# Mutating a nanobody against a GPP34 family phosphoprotein

The target was a GPP34 family phosphoprotein from Rhodococcus rhodnii, or possibly one domain of it: MAATPTLAEDLLLLLFDPRSGTIAGEGTLFYTLGGAILAELARSGKVTVEGRRVATADTTPPADPFLAEQWERIGARPRSVQTVIAEVGPRLRAPVLDRLVERGDIRLTAISRG

The starting binder was this nanobody (VHH): QVQLVESGGGSVQPGGSLRLSCVVSGYTSRILIMGWFRQVPGKGLEWVSGIFTEINITYYADSVKGRFTISQDNAKNTVYLQMNSLKPEDTAMYYCAALALDEETGSGRSYWGKGTQVTVSS

Predicted complex (target, then binder):
Amino acid sequence: MAATPTLAEDLLLLLFDPRSGTIAGEGTLFYTLGGAILAELARSGKVTVEGRRVATADTTPPADPFLAEQWERIGARPRSVQTVIAEVGPRLRAPVLDRLVERGDIRLTAISRG
Amino acid sequence: QVQLVESGGGSVQPGGSLRLSCVVSGYTSRILIMGWFRQVPGKGLEWVSGIFTEINITYYADSVKGRFTISQDNAKNTVYLQMNSLKPEDTAMYYCAALALDEETGSGRSYWGKGTQVTVSS
């Protein structure tokens, strides 16, 4: 049974160059992936994003454990989008790449990071 | 199928401004993210800016933050990149890209425009 891809996975795959093993926009990837997490959680009703602030909106965590972990880090107290992305985003590169490897979309040996 | 058409490129002097447009046409899936990339011939693709269209969150590469502004007009299916305080190093082919939801598979599908040239030189 195929899991539904997260937005962060699809976005990272879009940025990935399999010939060079590099990621477009690597230096700002934390913001790119952090934003993708917020967008997905907002789309599913798990967070609200209003007036550049974000907070969890549903007491039931997302079913996907990866999303649930990020959802819990966001918390119920409204905080600025920039602050939340700065907290969530920097740790997303590795787990998102791992999920792409698990999907078979990229190989570990193709990944390059200077 | 979805088509992206960029416009607004051209030549300007350093310090000048340009506004790029990206119009989405054709059969339209639910677009989740739109953004701008740029490329100098012989070099890799550089991400410039993006927008999460449904929640209107914008974000930028450090090299353009404070100078470029991405925005959208959903009524016109158009995304803009306002480029101010242009520098020679901003010279590149600029591409619009979109990540749309494929409703049958639930996964993202990418679309790319053909690009518009921006040249910043004395």

Residues are numbered sequentially along each chain, without an antibody numbering scheme. The site on the target was mostly helical. One stretch supplied Leu7, Asp10, Leu11, Leu14 and Leu15, another Tyr31, Thr32, Gly35, Ala36, Leu38, Ala39, Glu40, Ala42 and Arg43, and a third Val81 and Ile85. Val49 lay on a strand, while loops contributed Pro5, Thr6, Ala24, Gly25, Thr28 and Arg52.

Nothing was measured in a lab: every structure and outcome came from computer prediction. Each mutant was made from, and compared with, the working design, meaning the best design up to that point. At first this was the starting nanobody, which could not be placed reliably on the target.

Mutant 1. I55M and I57V, both in the binder's CDR2, together underperformed the starting design in silico. One isoleucine became a longer, more flexible methionine, and the other a smaller valine. Neither design had a dependable binding orientation, so contacts could not explain the loss, and it could not be assigned to either mutation. Both were dropped.

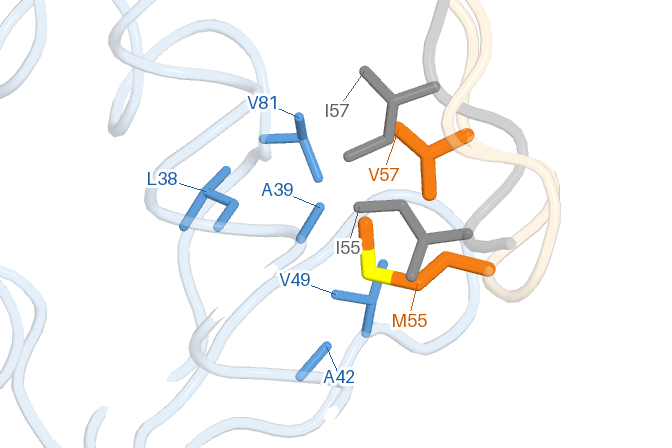
I55M and I57V, with old side chains in gray, new ones in orange, and target residues Leu38, Ala39, Ala42, Val49 and Val81 in blue. Dashes in these pictures mark polar contacts in a single prediction; the description keeps to bonds found in a majority of the models.

Mutant 2. With I57L in CDR2, the nanobody was predicted to bind more tightly. It now took up a well-defined position, with Leu57 resting against the target's Tyr31 and Val81. Leucine is the same size as isoleucine but branches one carbon farther from the backbone, a shape that probably suited this hydrophobic patch better. This mutant became the working design.

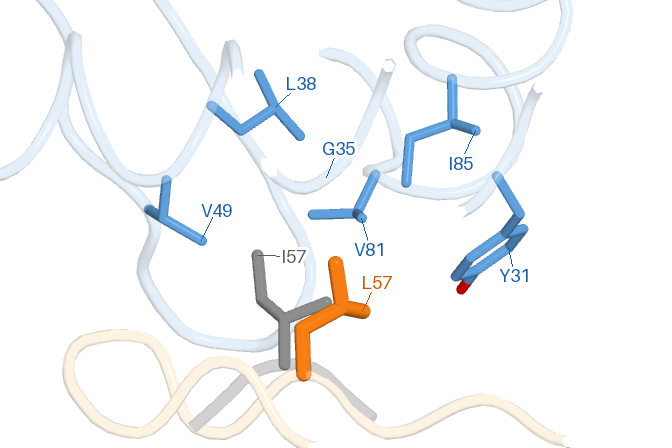
I57L among target residues Tyr31, Gly35, Leu38, Val49, Val81 and Ile85.

Mutant 3. Combining I33N in CDR1 with F52T in CDR2 gave a design predicted to bind far more weakly. The binder's Ile33 had lain against target Leu7 and Leu11, while its Phe52 had covered target Leu11, Thr32, Gly35, Ala36 and Ala39. With smaller, more polar residues at both positions, no reliable complex emerged. Lost hydrophobic packing was the likely cause, although the share due to each mutation was unknown. Neither was kept.

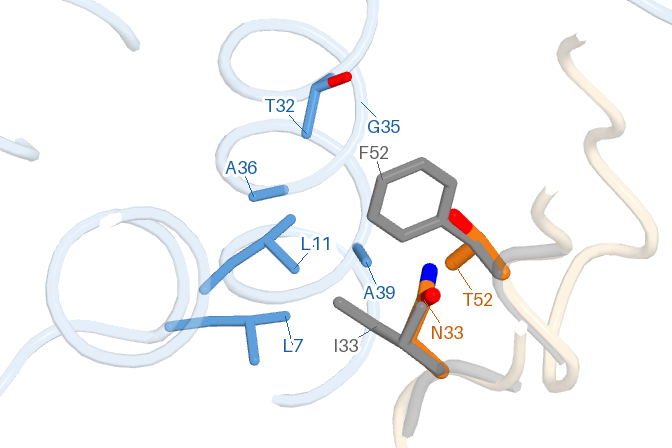
I33N and F52T, laid onto the earlier design's pose, with target Leu7, Leu11, Thr32, Gly35, Ala36 and Ala39.

Mutant 4. Y59N, in CDR2, left predicted binding about the same. The binder's Tyr59 had leaned on target Tyr31 and Thr32; asparagine still met Tyr31 and made a hydrogen bond to Thr32. That polar contact may have compensated for the missing ring. With no clear gain, the working design stayed as it was.

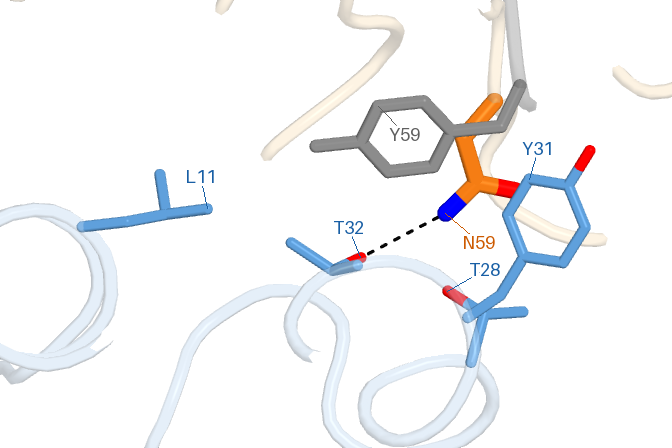
Y59N beside target residues Leu11, Thr28, Tyr31 and Thr32.

Mutant 5. The pairing of F52V in CDR2 and G106M in CDR3 underperformed by a wide margin in silico. The binder's Phe52 had spread across target Leu11 and the helix around Gly35, whereas its Gly106 had only grazed target Thr4 and Pro5. The mutant could no longer be placed with confidence and was discarded. Valine was plausibly too short to replace the ring, but a methionine in place of a flexible glycine could also have disturbed CDR3.

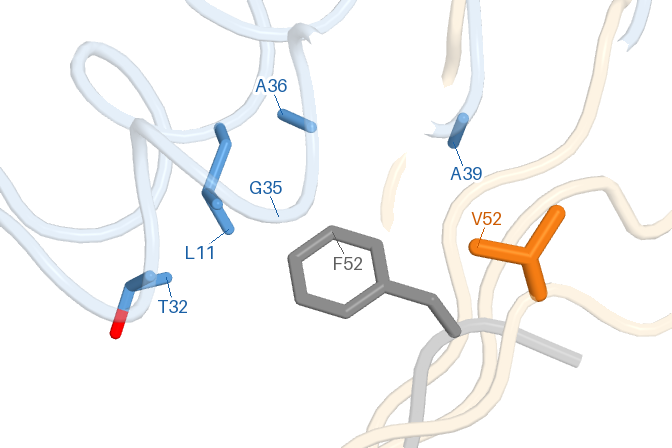
F52V with target residues Leu11, Thr32, Gly35, Ala36 and Ala39.

Mutant 6. T105S, in CDR3, performed on a par with the working design in silico. Neither threonine nor serine made a consistent contact with the target, so removing a methyl group here presumably changed little at the interface. The binder kept Thr105.

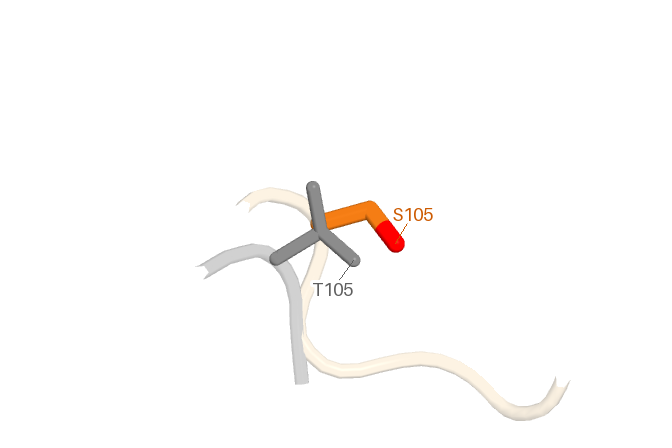
T105S, with no target residue near enough to be drawn.

Mutant 7. F52Y, in CDR2, was predicted to make the nanobody bind far more weakly. Adding a single hydroxyl left it without a dependable orientation. The phenylalanine ring had lain over target Gly35, Ala36 and Ala39, small residues that let a ring come close to a helix. That snug, largely nonpolar surface probably offered the hydroxyl neither room nor a good hydrogen-bond partner. This mutant isolated position 52 as a sensitive one, and Phe52 stayed.

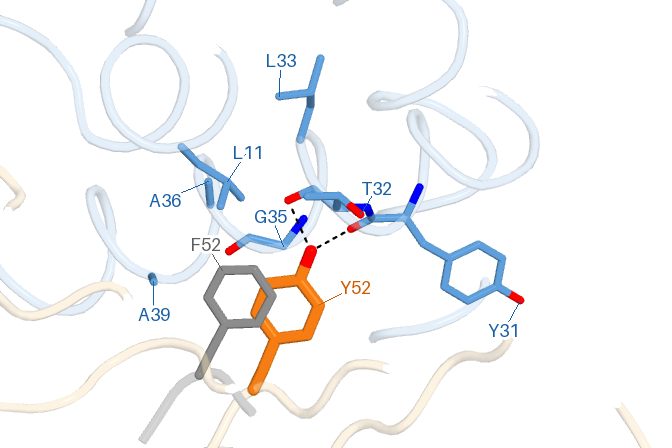
F52Y against target residues Leu11, Tyr31, Thr32, Leu33, Gly35, Ala36 and Ala39.

Mutant 8. T58E and Y59N, neighbors in CDR2, together outperformed the working design in silico. The binder's Thr58 had only brushed target Tyr31, but the longer, negatively charged Glu58 formed a salt bridge with target Arg52. Its neighbor Asn59 again met target Tyr31 and hydrogen-bonded to Thr32. Elsewhere, binder Trp47 gained contact with target Leu15, and binder Arg30 no longer sat near the like charge of target Arg43. Because Y59N alone had been neutral, T58E probably drove the gain, though the two may have cooperated. Both were carried forward.

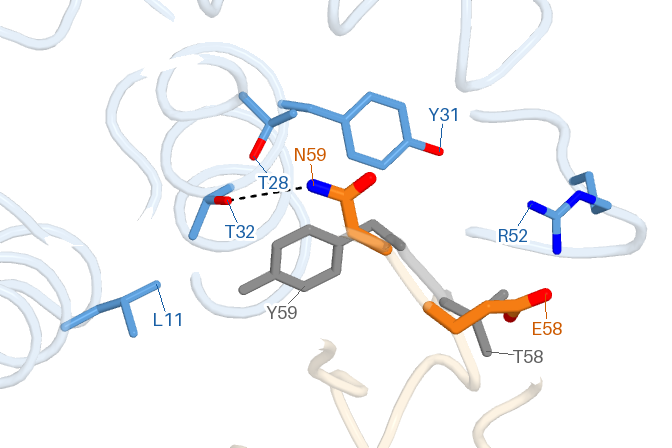
T58E and Y59N with target residues Leu11, Thr28, Tyr31, Thr32 and Arg52.

Mutant 9. S107R, in CDR3, made no appreciable difference to predicted binding. Serine had lightly touched target Pro5 and Asp10. Arginine packed against Pro5 and formed a salt bridge with target Asp105, but also came close to target Arg103. Attraction and repulsion may have cancelled, a reminder to check all the neighbors of a new charge. The mutation was not adopted.

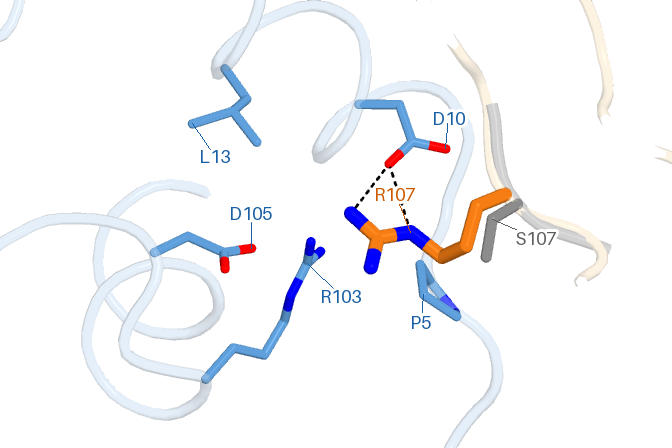
S107R near target residues Pro5, Asp10, Leu13, Arg103 and Asp105.

Mutant 10. With E54F in CDR2, the design underperformed heavily in silico. The binder's Glu54 had made only glancing contact with target Arg43. Phenylalanine settled against target Ala42 instead, and the salt bridge from binder Glu58 to target Arg52 disappeared. A small hydrophobic contact apparently could not repay the loss of that bridge and of a negative charge near an arginine. Glu54 was retained.

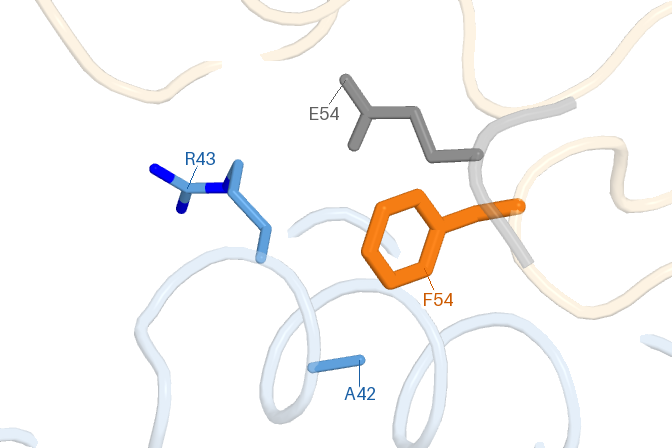
E54F beside target residues Ala42 and Arg43.

Mutant 11. G108R, in CDR3, gave a nanobody predicted to bind far more tightly. Glycine had offered only a backbone hydrogen bond to target Asp10. Arginine formed salt bridges with target Asp10 and Glu40, hydrogen-bonded to the backbone of Pro5, and packed along Leu7 and Asp10. Its long stem and positive tip seemed well matched to a spot where acidic residues adjoined a leucine. The gain came even though binder Arg30 was again close to target Arg43, and G108R joined the working design.

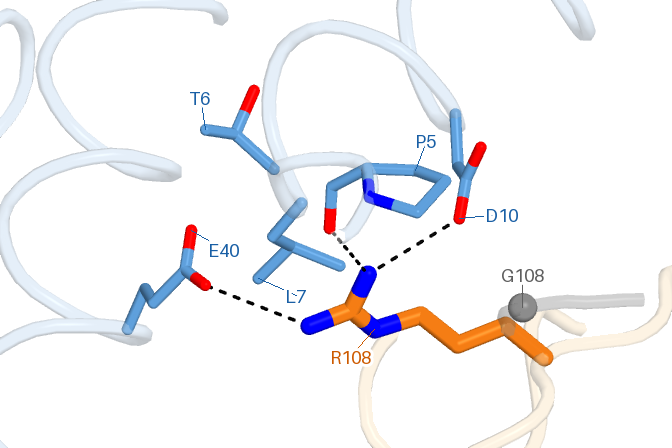
G108R with target residues Pro5, Thr6, Leu7, Asp10 and Glu40.

Mutant 12. The CDR2 mutant N59G was predicted to bind more weakly. Asparagine had packed against target Tyr31 and hydrogen-bonded to Thr32, whereas glycine scarcely reached Tyr31. Binder Trp47 and Phe52 gained contact with target Thr32, and binder Glu58 gained a backbone hydrogen bond to target Tyr31, but these did not make up the difference. Since tyrosine and asparagine had served about equally, the position seemed to need a side chain that reached Tyr31; glycine may also have loosened the backbone. The binder kept Asn59.

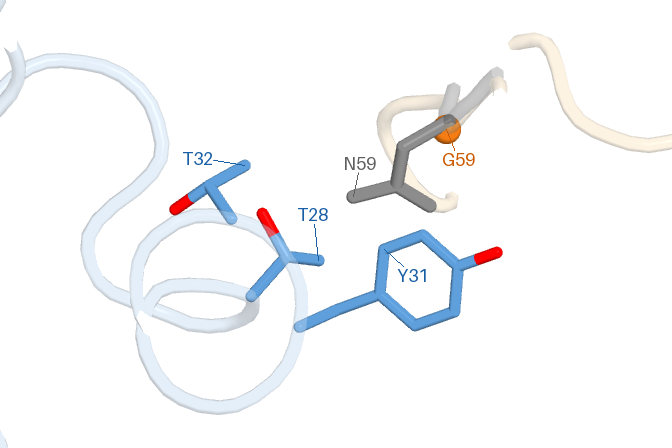
N59G next to target residues Thr28, Tyr31 and Thr32.

Mutant 13. R108M, in CDR3, greatly underperformed the working design in silico. Methionine preserved the packing against target Leu7 and Asp10, but gave up the salt bridges to Asp10 and Glu40 and the hydrogen bond to Pro5. Binder Glu54 also lost a salt bridge to target Arg43, against which binder Arg30 now packed. The comparison suggested that arginine's advantage over glycine came mainly from its charged tip, since a long side chain alone was not enough. Arg108 remained in the binder.

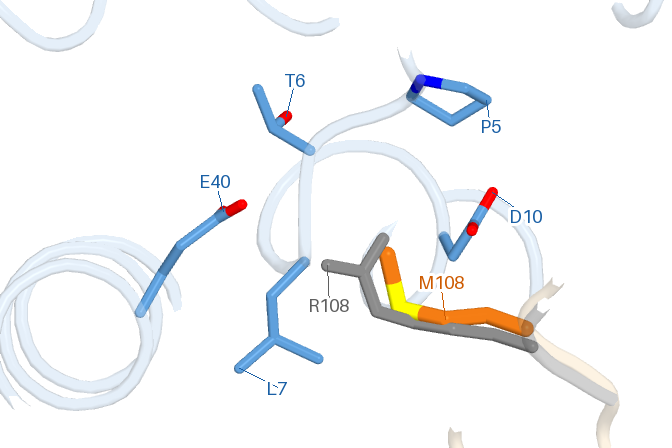
R108M among target residues Pro5, Thr6, Leu7, Asp10 and Glu40.

Mutant 14. Predicted binding was essentially unchanged by E103Q in CDR3. The binder's Glu103 had formed a salt bridge with target Arg43, and the neutral glutamine made no lasting contact. Contacts alone did not explain why this cost so little, although binder Glu54 offered Arg43 another acidic partner. The working design was left alone.

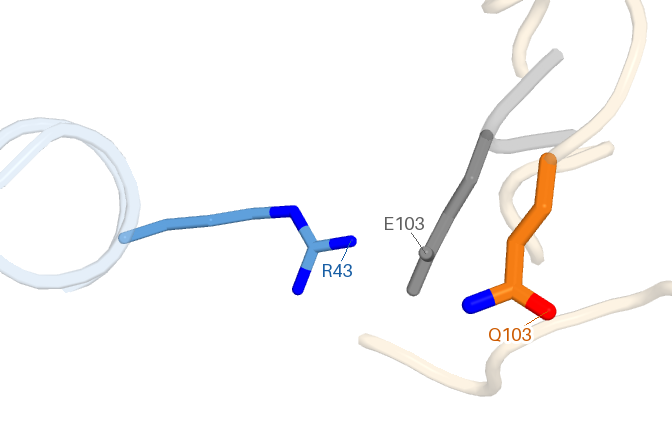
E103Q beside target residue Arg43.

Mutant 15. With I55K in CDR2, the nanobody was predicted to bind far more weakly. Its Ile55 had nestled among target Leu38, Ala39 and Val49. The mutant sat differently on the target, with its lysine against target Leu7. Burying a charge among nonpolar side chains is costly, which probably made the earlier arrangement unfavorable. The mutation was dropped.

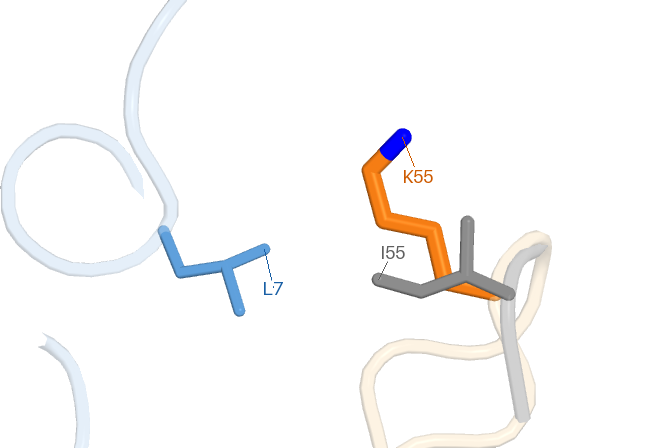
I55K with target Leu7, the old binder laid onto the new pose.

Mutant 16. N56L in CDR2 and L101F in CDR3 jointly underperformed by a large margin in silico. Before and after, binder position 56 only skimmed target Arg52, and binder position 101 only skimmed target Arg43. Packing against Arg43 passed from the binder's Glu54 to its Arg30, hinting at a poorer arrangement of charges. The mutated residues' own contacts did not explain the loss, and neither mutation could be singled out. Both were discarded.

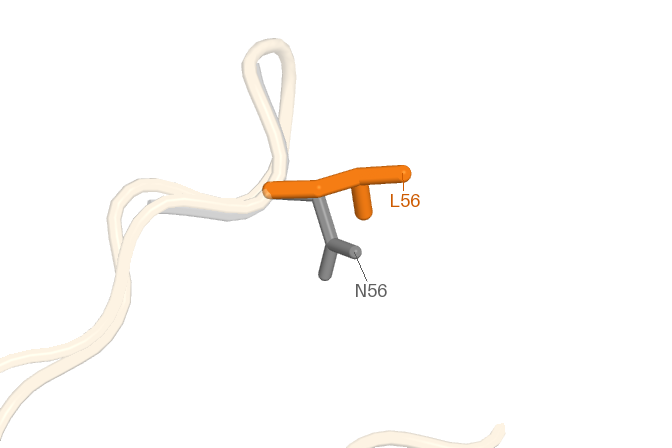
N56L, with no target residue close enough to appear.

Mutant 17. L99N, in CDR3, yielded a design predicted to bind more weakly. Leucine had lain against target Leu7 and Asp10. Asparagine stayed against Asp10 and added a hydrogen bond to it, but lost Leu7. The new bond was apparently worth less than the hydrophobic contact, perhaps because polar groups must shed water to pair up. The binder kept Leu99.

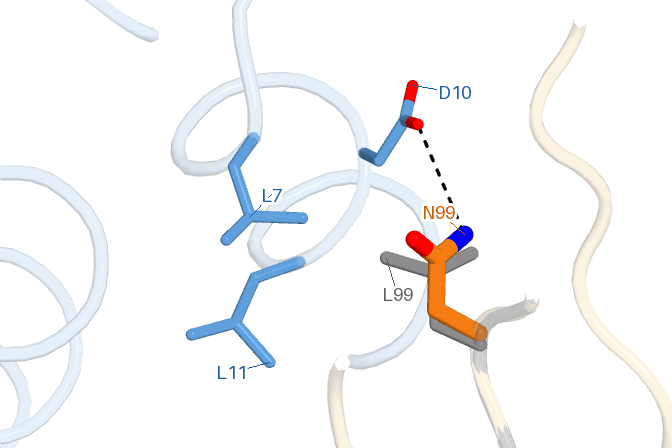
L99N with target residues Leu7, Asp10 and Leu11.

The best design overall was mutant 11, which carried I57L, T58E, Y59N and G108R. It had a confidently modelled interface and was predicted to bind far more tightly than the starting nanobody.

Its sequence was: QVQLVESGGGSVQPGGSLRLSCVVSGYTSRILIMGWFRQVPGKGLEWVSGIFTEINLENYADSVKGRFTISQDNAKNTVYLQMNSLKPEDTAMYYCAALALDEETGSRRSYWGKGTQVTVSS

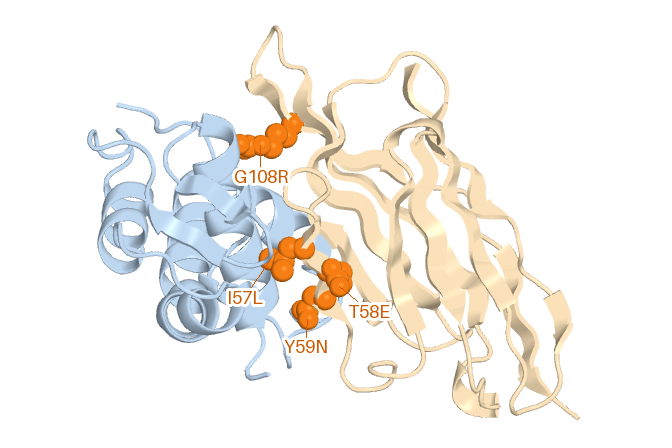
The whole final complex, with the target in pale blue, the binder in pale orange, and side chains that differ from the start as orange spheres.

Against this target, the predictions favored a closely fitted hydrophobic center, supplied largely by CDR2. The binder's Phe52 covered the target helix at Gly35, Ala36 and Ala39; its Ile55 met target Leu38, Ala39 and Val49; and its Leu57 met target Tyr31 and Val81. Binder Ile33 and Leu99 extended this packing to target Leu7. The framework residues Phe37, Trp47 and Trp112 also touched the target, but were never mutated.

Around that center, the predictions favored well-placed charges: above all an arginine at binder position 108 for target Asp10 and Glu40, and probably glutamates at binder positions 58 and 54 for target Arg52 and Arg43, respectively. Binder position 59 did best with a side chain that reached target Tyr31, whether tyrosine or asparagine. The mutations tried at binder positions 103, 105 and 107 mattered little, even when a salt bridge came or went.

The predictions argued against giving the binder a ring hydroxyl at 52, a phenylalanine at 54, a lysine at 55, a glycine at 59, a polar asparagine at 99 or an uncharged residue at 108. Smaller side chains at 52 also looked unfavorable, though they were tried only alongside other mutations.